The starting design is an antibody Fv with no reliably predicted way of sitting on its target, a CHAD domain-containing protein from Paraburkholderia. None of these antibodies has been made or assayed, so all structures and binding effects are computed.

Target sequence: MNHADQAARDLVHIRSMILQLEHLLHDDDTGEASPVTSPDYWRSRITVLLATNLPPALETKARVLLARLDTLSAASHSRTQQHPH

Starting design: VH: EVQLLESGGGLVQPGGSLRLSCAASGFTVSSPIMTWVRQAPGKGLEWVSSILVGDDSTYYADSVKGRFTISRDNSKNTLYLQMNSLRAEDTAVYYCAKYRVTGGSGLAIDLWGRGTLVTVSS VL: DIQMTQSPSSLSASVGDRVTITCRASQSIGSGLNWYQQKPGKAPKLLIYAASSLQSGVPSRFSGSGSGTDFTLTISSLQPEDFATYYCQQYYSLPFTFGQGTKLEIK

The two are predicted to dock like this:
């Protein structure tokens, strides 16, 4: 399996995990102890893939996912600040 | 305080093997992107390898791919670099380092260990 | 591989001087550049990330600029502790290549 095929599979998996994270934050039960519930963890996964010289189509998909993670990061910080307990 | 401390360097013959260790304190190696960077005597810095926390995805410079293996042991809070088939050009100070993900698609090393010297000499 | 070329290779300056170090990439790297400081016998230290963002705890006399292929590190008023070797690094594409370094010496 070549590098581009592996990167495409990685991005599909990352997208699936971001969708799950979006649903978890929406449901109020956050379980904040795990790295995989952090948008920064998934940003790091995508950032390293981008550094592997992705084909343009995969680069575009990766950057769309980064934008989604930026939205999640803003929402997560707002919820944390609004619940001081 | 947050620290990284490398060990395991030494003198080894070409074709030999060596295992470097990097003990983390003040944080866990399971949290960030962990990396090895090396510096040959009197020369510049060279990125060697990184391991991504979570699924343990690994990445290597072409100069070491197939010969070096990065790994970690979360129970010991320690990062490793297994170096096989060593060559004279692998002679360097090896730094353990922690990447921080910056905004957007950025990566930067924000914490370095003190380094451990590996000498490959025939 | 993306080659990173620093200029000058070395320079001498006095405390209080304004110092400029440049870094050129062999192809566009956007803002994908970091600057590090290394003193003799010590590990490098991050100064600037994403071409122009100041790392926490780094004095404001350090600044970075540029995008694409041409980047600059500036020290607005040189202090005694700033005498070191400075490295740029691109993180746009593997391998994450460093510049060859710029040695800044006291005059």
């Amino acid at each position: 399996m070549n590098h581009a095929d592996q990167a495409a599979r990685d991005l599909v998996h990352i997208r699936s995990m971001i969708l799950q994270l979006e649903h978890l934050l929406h449901d109020d039960d956050t379980g904040e102890a795990s790295p995989v519930t952090s948008p920064d963890y998934w940003r790091s996964r995508i950032t390293v893939l981008l550094a592997t010289n992705l084909p343009p189509a995969l680069e575009t998909k990766a950057r769309v996912l980064l934008a989604r993670l930026d939205t999640l990061s803003a929402a997560s910080h707002s919820r944390t600040q609004q619940h001081p307990h | 305080e947050v620290q990284l401390l490398e060990s395991g360097g030494g003198l080894v013959q070409p074709g030999g093997s060596l295992r470097l260790s990097c003990a983390a304190s003040g944080f866990t190696v399971s949290s960030p992107i962990m990396t090895w960077v090396r510096q040959a005597p009197g020369k510049g810095l060279e990125w060697v390898s990184s391991i991504l926390v979570g699924d343990d995805s690994t990445y290597y410079a072409d100069s070491v791919k197939g010969r070096f293996t990065i790994s970690r042991d979360n129970s010991k809070n320690t990062l490793y670099l297994q170096m096989n088939s060593l060559r004279a050009e692998d002679t360097a100070v090896y730094y353990c380092a922690k990447y921080r993900v910056t905004g957007g698609s950025g990566l930067a090393i924000d914490l370095w260990g003190r380094g451990t010297l590996v000498t490959v000499s025939s | 591989d993306i080659q990173m070329t620093q200029s000058p290779s070395s320079l001498s300056a006095s405390v209080g001087d304004r110092v400029t170090i440049t870094c050129r990439a062999s192809q566009s790297i956007g803002s994908g550049l970091n600057w590090y400081q290394q003193k003799p016998g010590k590990a490098p230290k991050l100064l600037i990330y994403a071409a122009s963002s100041l790392q926490s705890g780094v004095p404001s006399r350090f600044s970075g600029s540029g995008s694409g292929t041409d980047f600059t590190l500036t020290i607005s008023s040189l202090q005694p502790e700033d005498f070191a070797t400075y490295y740029c690094q691109q993180y746009y594409s593997l391998p994450f290549t460093f510049g060859q370094g710029t040695k800044l010496e006291i005059k």

Antibody residues carry H: for the heavy chain or L: for the light chain and are numbered sequentially along each. Residues without a prefix belong to the target. Each step mutates the best design so far and is compared with it.

## Step 1: CDR-H1 and CDR-H3

What happens when H:P32Y, H:I33F and H:G103L add bulk at positions with no known contacts?

The variant is predicted to bind more weakly and is dropped. Its placement is also uncertain, so contacts cannot explain why.

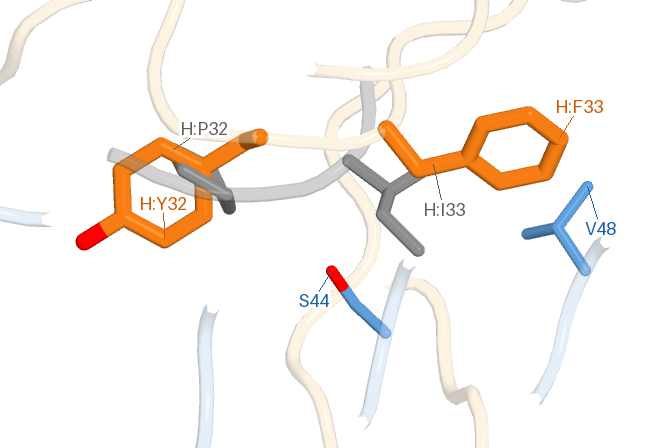
H:I33F and H:P32Y with the target's Ser44 and Val48, showing old side chains in gray, new ones in orange and target residues in blue. Dashes in these pictures mark polar contacts in a single prediction; only those that persist from model to model count as bonds in the text.

## Step 2: CDR-L3

L:L94I and L:F96L exchange hydrophobic residues whose partners are unknown. How does the design respond?

Predicted binding is worse, with no dependable pose to suggest a cause. The starting design stays.

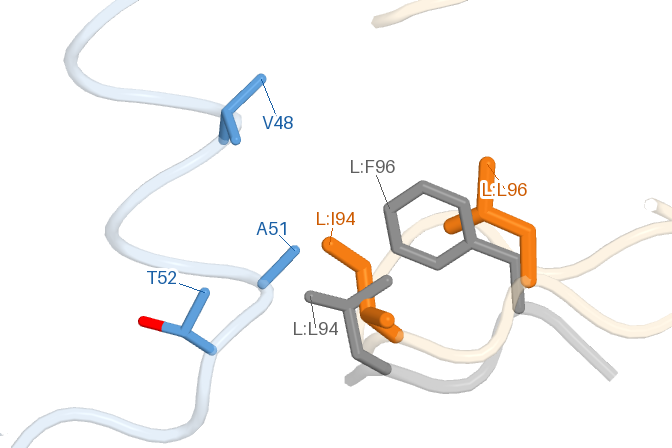
L:L94I and L:F96L with the target's Val48, Ala51 and Thr52.

## Step 3: CDR-H2 and CDR-L3

What follows from adding a ring with H:G54Y and removing one with L:Y92I, where neither old residue has an established contact?

The variant is predicted to bind about as well as before. Its pose remains unresolved, and neither mutation is kept.

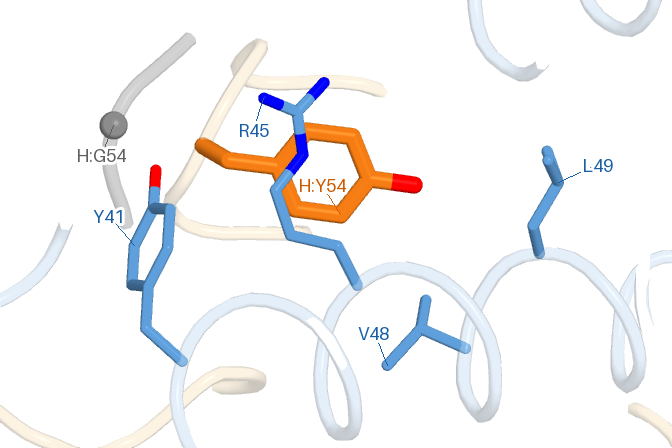
H:G54Y with the target's Tyr41, Arg45, Val48 and Leu49, the old binder laid onto the new pose.

## Step 4: Aliphatic side chains

H:G54L, H:V101L and L:L94V alter three loops, again without known contacts. What is their combined effect?

Weaker binding is predicted, and they are discarded. There is still no trustworthy interface to interpret.

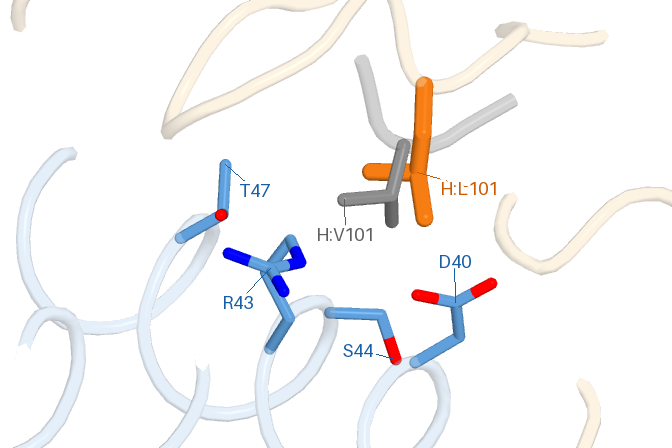
H:V101L with the target's Asp40, Arg43, Ser44 and Thr47.

## Step 5: Positions H:52, H:57 and L:92

How does the design fare with H:L52F, H:S57I and L:Y92K, which replace residues not yet placed against the target?

It is predicted to bind more tightly, and all three carry forward. A credible pose appears, with H:Phe52 lying against Tyr41, Ser44, Arg45 and Val48 on a target helix, and H:Ile57 against Arg45. The ring and branched chain plausibly cover nonpolar surface, including the hydrocarbon stem of that arginine. L:Lys92 sits near the like-charged Arg63, which looks unfavorable, but the individual effects cannot be separated.

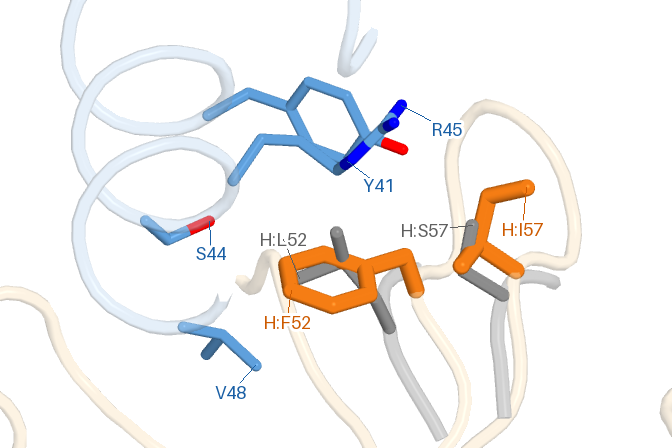
H:L52F and H:S57I with the target's Tyr41, Ser44, Arg45 and Val48.

## Step 6: Moving a charge

H:Asp55 forms a salt bridge with Arg45 and both packs against and hydrogen-bonds to Tyr41, while H:Val101 rests on Asp40. What do H:D55W and H:V101E do?

The variant is predicted to bind far more weakly and is set aside. The pose becomes uncertain again. Tryptophan cannot replace the salt bridge, and glutamate may repel Asp40, so either could be responsible.

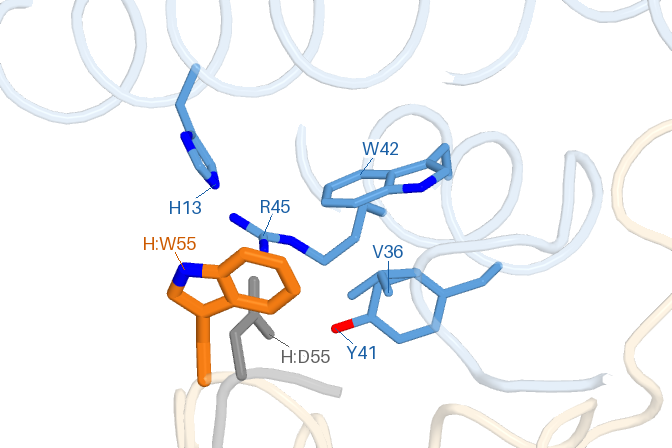
H:D55W with the target's His13, Val36, Tyr41, Trp42 and Arg45.

## Step 7: Positions H:31 and H:54

H:Ser31 has no consistent contact, and H:Gly54 makes a backbone hydrogen bond to Tyr41. What comes of H:S31N and H:G54F?

This pair is predicted to bind better and joins the best design so far. H:Asn31 hydrogen-bonds to Thr37. H:Phe54 keeps the backbone bond and nestles against Pro35, Val36, Thr37, Tyr41 and Trp42, where a target loop meets the helix. H:Phe52 gains a backbone bond to Tyr41, although H:Val29 leaves Ala33 and Ser34, and H:Pro32 leaves Tyr41.

Covering this largely hydrophobic patch probably helps, though H:Asn31 may share the credit. Tyrosine and leucine at H:54 brought no gain earlier, but those variants had other mutations and lacked a settled pose.

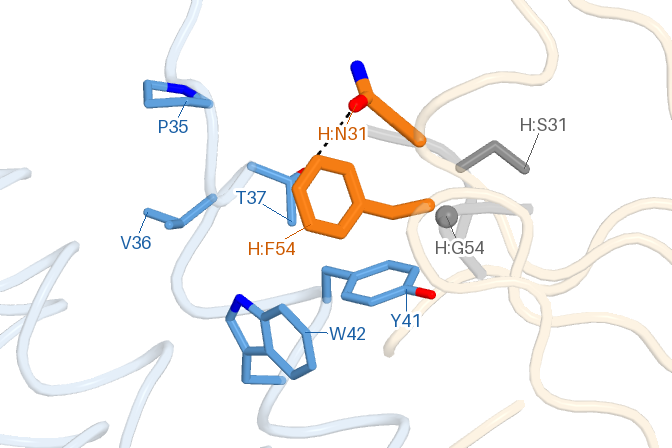
H:G54F and H:S31N with the target's Pro35, Val36, Thr37, Tyr41 and Trp42.

## Step 8: Positions H:33 and H:106

What is the effect of H:I33F and H:G106T, given that H:Ile33 packs against Ser44 and H:Gly106 has no regular partner?

Predicted binding is essentially unchanged, so neither is retained. H:Phe33 touches Val48 instead of Ser44, and H:Thr106 finds no partner. The new packing may be offset by losses nearby: H:Phe52 gives up its backbone bond, H:Phe54 its contact with Thr37, and H:Asp55 its packing on Tyr41.

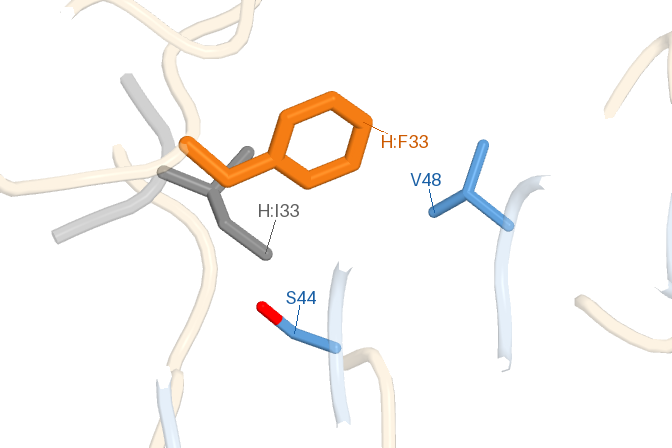
H:I33F with the target's Ser44 and Val48.

## Step 9: Positions H:33 and L:55

H:I33F again replaces the isoleucine on Ser44, now alongside L:Q55E at a position without lasting target contact. How does this pairing compare?

It is predicted to bind about equally well and is not adopted. H:Phe33 reaches Val48, H:Pro32 regains Tyr41, and L:Glu55 stays unengaged. However, H:Phe52 and H:Phe54 lose their backbone bonds to Tyr41, and H:Phe54 leaves Thr37. Gains and losses seem to cancel.

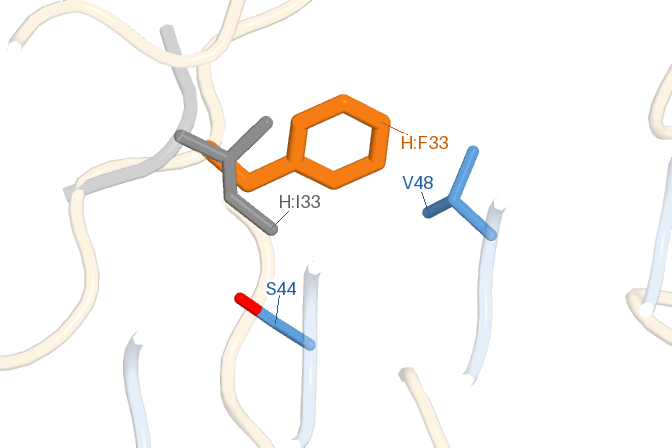
H:I33F with the target's Ser44 and Val48.

## Step 10: Neighbors in CDR-H1

H:Pro32 has no steady partner, and H:Ile33 still lies on Ser44. What happens with H:P32Y and H:I33F together?

The design is predicted to bind much more tightly, and both are kept. H:Phe33 packs on Val48 while H:Tyr32 only grazes Tyr41, too little to explain so large a gain. Replacing proline may let the loop accommodate the phenylalanine without disturbing CDR-H2, whose contacts survive this time. The same pair appeared in step 1, with H:G103L and before any pose had formed, so its value apparently depends on context.

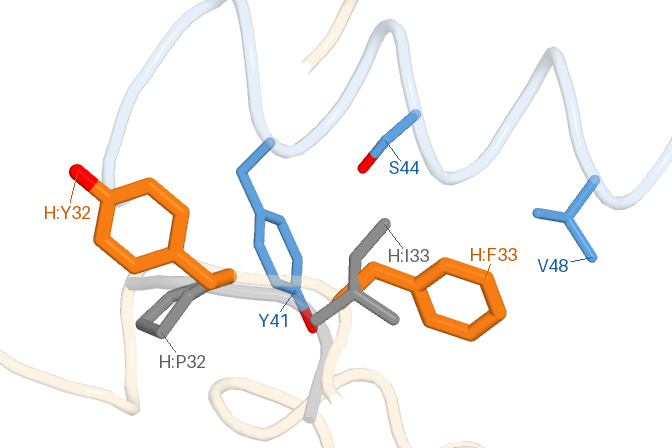
H:I33F and H:P32Y with the target's Tyr41, Ser44 and Val48.

## Step 11: Two amides and a ring

H:Phe54 covers the patch from Pro35 to Trp42, and H:Leu107 lies on Ser44 and Thr47. H:Asp55 now hydrogen-bonds to His13 and Tyr41, packs on Tyr41 and Trp42, and pairs with Arg45. What results from H:F54Q, H:D55N and H:L107F?

The variant is predicted to bind worse and is rejected. H:Gln54 touches only Val36 and Tyr41, and H:Asn55 retains just hydrogen bonding to Tyr41. H:Asn31 and H:Phe52 lose their hydrogen bonds, and H:Val101 leaves Ser44. H:Phe107 adds Val48 and L:Ser93 bonds to Asn53, but these gains evidently cannot repay the lost ring and charge.

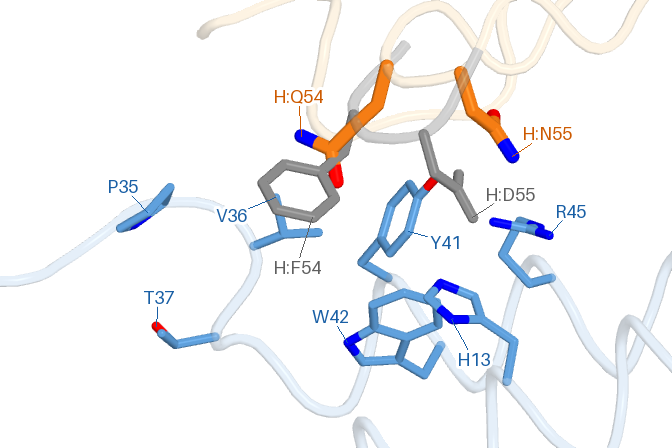
H:F54Q and H:D55N with the target's His13, Pro35, Val36, Thr37, Tyr41, Trp42 and Arg45.

## Step 12: Positions H:55 and H:105

H:D55N neutralizes the partner of Arg45, His13 and Tyr41, while H:S105T enlarges a serine that brushes Thr47 and Leu66. How do they fare?

Far weaker binding is predicted, and both are dropped. H:Thr105 contacts what serine did, but H:Asn55 merely skims Asp10 and Arg45. The hydrogen bonds of H:Asn31 and H:Phe52 disappear, as does H:Phe54's contact with Thr37. Asparagine has nearly the shape of aspartate, so the missing charge is the likelier cause.

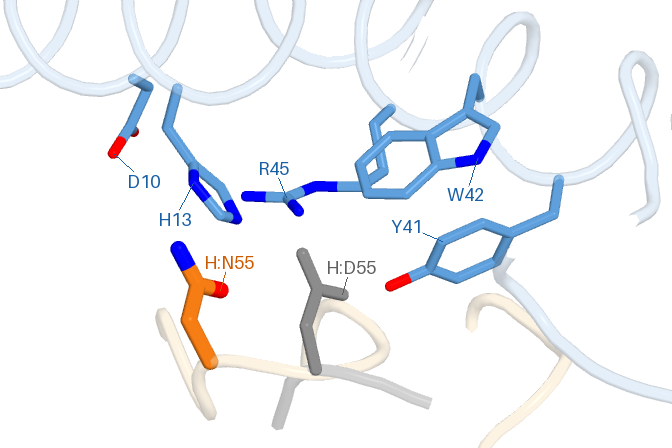
H:D55N with the target's Asp10, His13, Tyr41, Trp42 and Arg45.

## Step 13: The CDR-H2 phenylalanines

H:Phe52 lies along the helix from Tyr41 to Val48, and H:Phe54 on the adjoining loop patch. What do H:F52L and H:F54N change?

The variant is predicted to bind much worse and goes no further. H:Leu52 packs on the same residues but lacks the backbone bond, whereas H:Asn54 touches only Tyr41. H:Asn31 loses Thr37, and H:Asp55 loses His13 and Trp42, despite new contacts from L:Ser93 to Asn53 and L:Leu94 to Ala51. Uncovering the hydrophobic patch probably accounts for much of the decline.

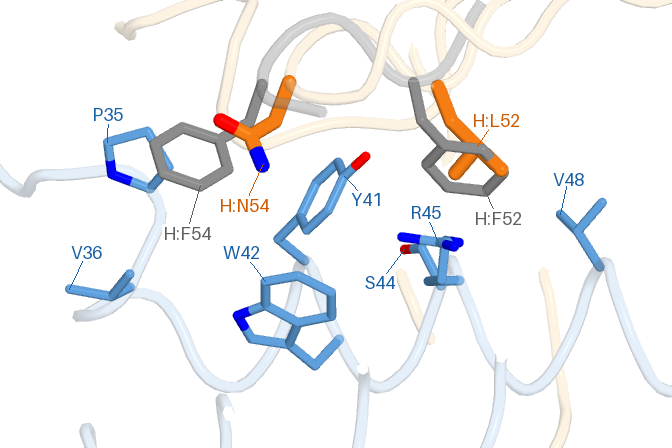
H:F54N and H:F52L with the target's Pro35, Val36, Tyr41, Trp42, Ser44, Arg45 and Val48.

## Step 14: Positions H:55 and H:104

What follows when H:D55S replaces the aspartate paired with Arg45, and H:G104Y replaces a glycine whose backbone bonds to Arg43?

Predicted binding is weaker, so the best design so far stands. H:Ser55 hydrogen-bonds to Tyr41 and Arg45 but offers no salt bridge and misses His13 and Trp42. H:Tyr104 trades the Arg43 bond for packing on Leu66 and Asp70. H:Asn31, H:Phe52 and H:Phe54 suffer the same losses as in step 12. A neutral hydrogen bond seems an incomplete substitute for charge, though H:G104Y clouds the comparison.

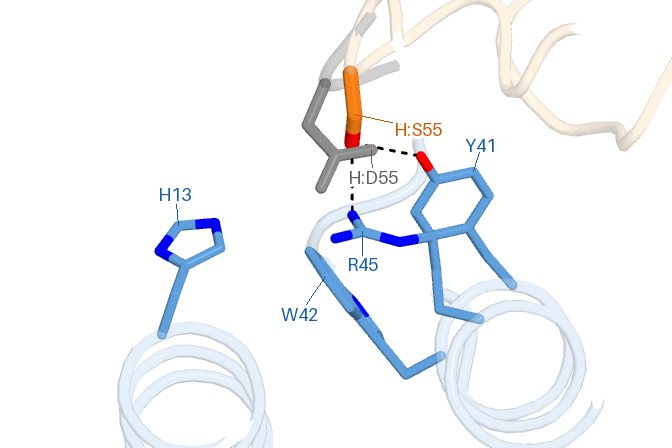
H:D55S with the target's His13, Tyr41, Trp42 and Arg45.

## Step 15: Smaller side chains

H:Tyr32 grazes Tyr41, H:Phe52 covers the helix, and H:Phe54 covers the loop patch. How does the design respond to H:Y32A, H:F52G and H:F54N?

It is predicted to bind far more weakly, and the mutations are abandoned. No reliable pose remains, presumably because so much of the packing around Tyr41 is removed at once.

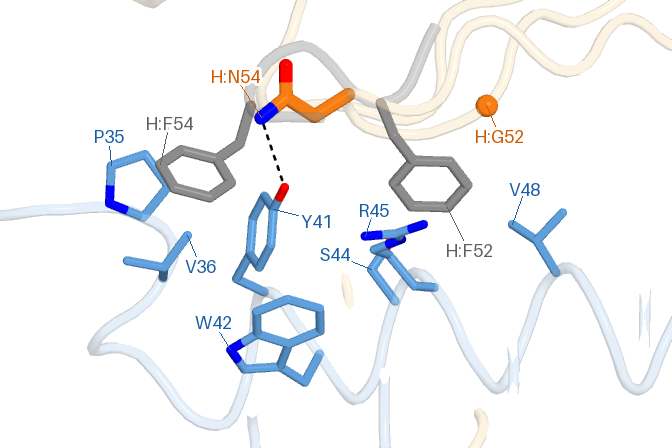
H:F54N and H:F52G with the target's Pro35, Val36, Tyr41, Trp42, Ser44, Arg45 and Val48.

## Step 16: Swapping rings and branches

H:Phe33 rests on Val48 and H:Ile57 on Arg45, while L:Tyr91 lightly touches Ala51. What is the effect of H:F33I, H:I57Y and L:Y91L?

Much worse binding is predicted, and none is kept. The pose is uncertain, so the cause is too. Reverting H:33 may undo the gain of step 10, or tyrosine may crowd Arg45.

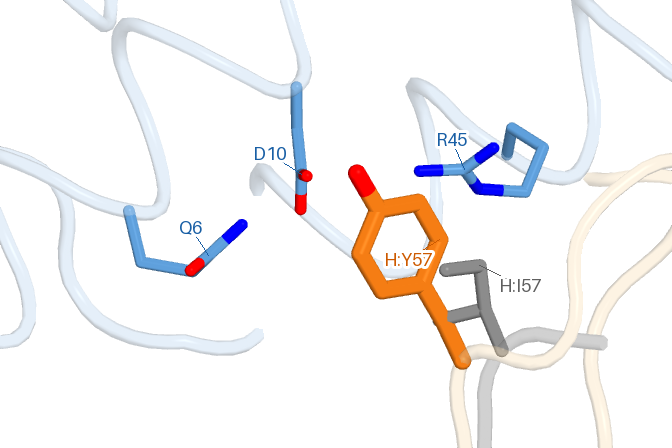
H:I57Y with the target's Gln6, Asp10 and Arg45, the variant laid onto the earlier design's pose.

## What the predictions favor

The best design overall comes from step 10 and carries H:S31N, H:P32Y, H:I33F, H:L52F, H:G54F, H:S57I and L:Y92K. It has a confidently modelled interface and is predicted to bind far better than the start.

Final design: VH: EVQLLESGGGLVQPGGSLRLSCAASGFTVSNYFMTWVRQAPGKGLEWVSSIFVFDDITYYADSVKGRFTISRDNSKNTLYLQMNSLRAEDTAVYYCAKYRVTGGSGLAIDLWGRGTLVTVSS VL: DIQMTQSPSSLSASVGDRVTITCRASQSIGSGLNWYQQKPGKAPKLLIYAASSLQSGVPSRFSGSGSGTDFTLTISSLQPEDFATYYCQQYKSLPFTFGQGTKLEIK

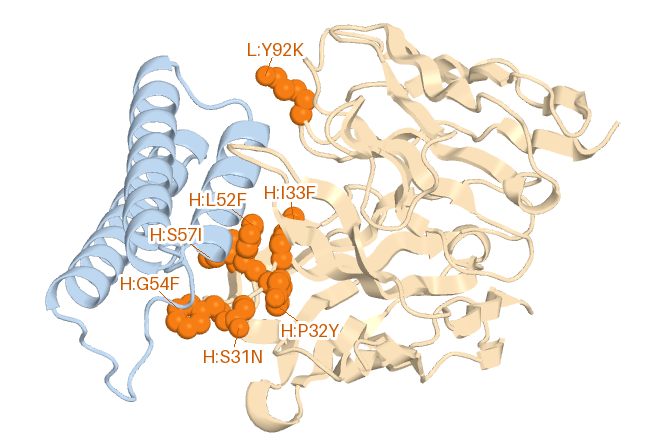
The whole final complex, with the target pale blue, the binder pale orange and side chains that differ from the start as orange spheres.

The predictions favor a binder centered on the helix from Asp40 to Val48 and the loop before it. CDR-H2 carries the core: phenylalanine at H:52 along the helix, phenylalanine at H:54 against Pro35, Val36, Tyr41 and Trp42, aspartate at H:55 for Arg45, His13 and Tyr41, and isoleucine at H:57 on Arg45. CDR-H1 is best served by asparagine at H:31 for Thr37 and by H:Tyr32 paired with H:Phe33, which joins H:Tyr59 on Val48.

Around this core, H:Val101 and H:Leu107 supply aliphatic packing, H:Gly104 bonds through its backbone to Arg43, and L:Leu94 and L:Phe96 meet Ala51. L:Lys92 remains near Arg63, with no evidence that it helps.

Although mutations always came in groups, the predictions argue against neutralizing H:55, putting polar amides at H:54, stripping the rings around Tyr41, and possibly placing an acid beside Asp40.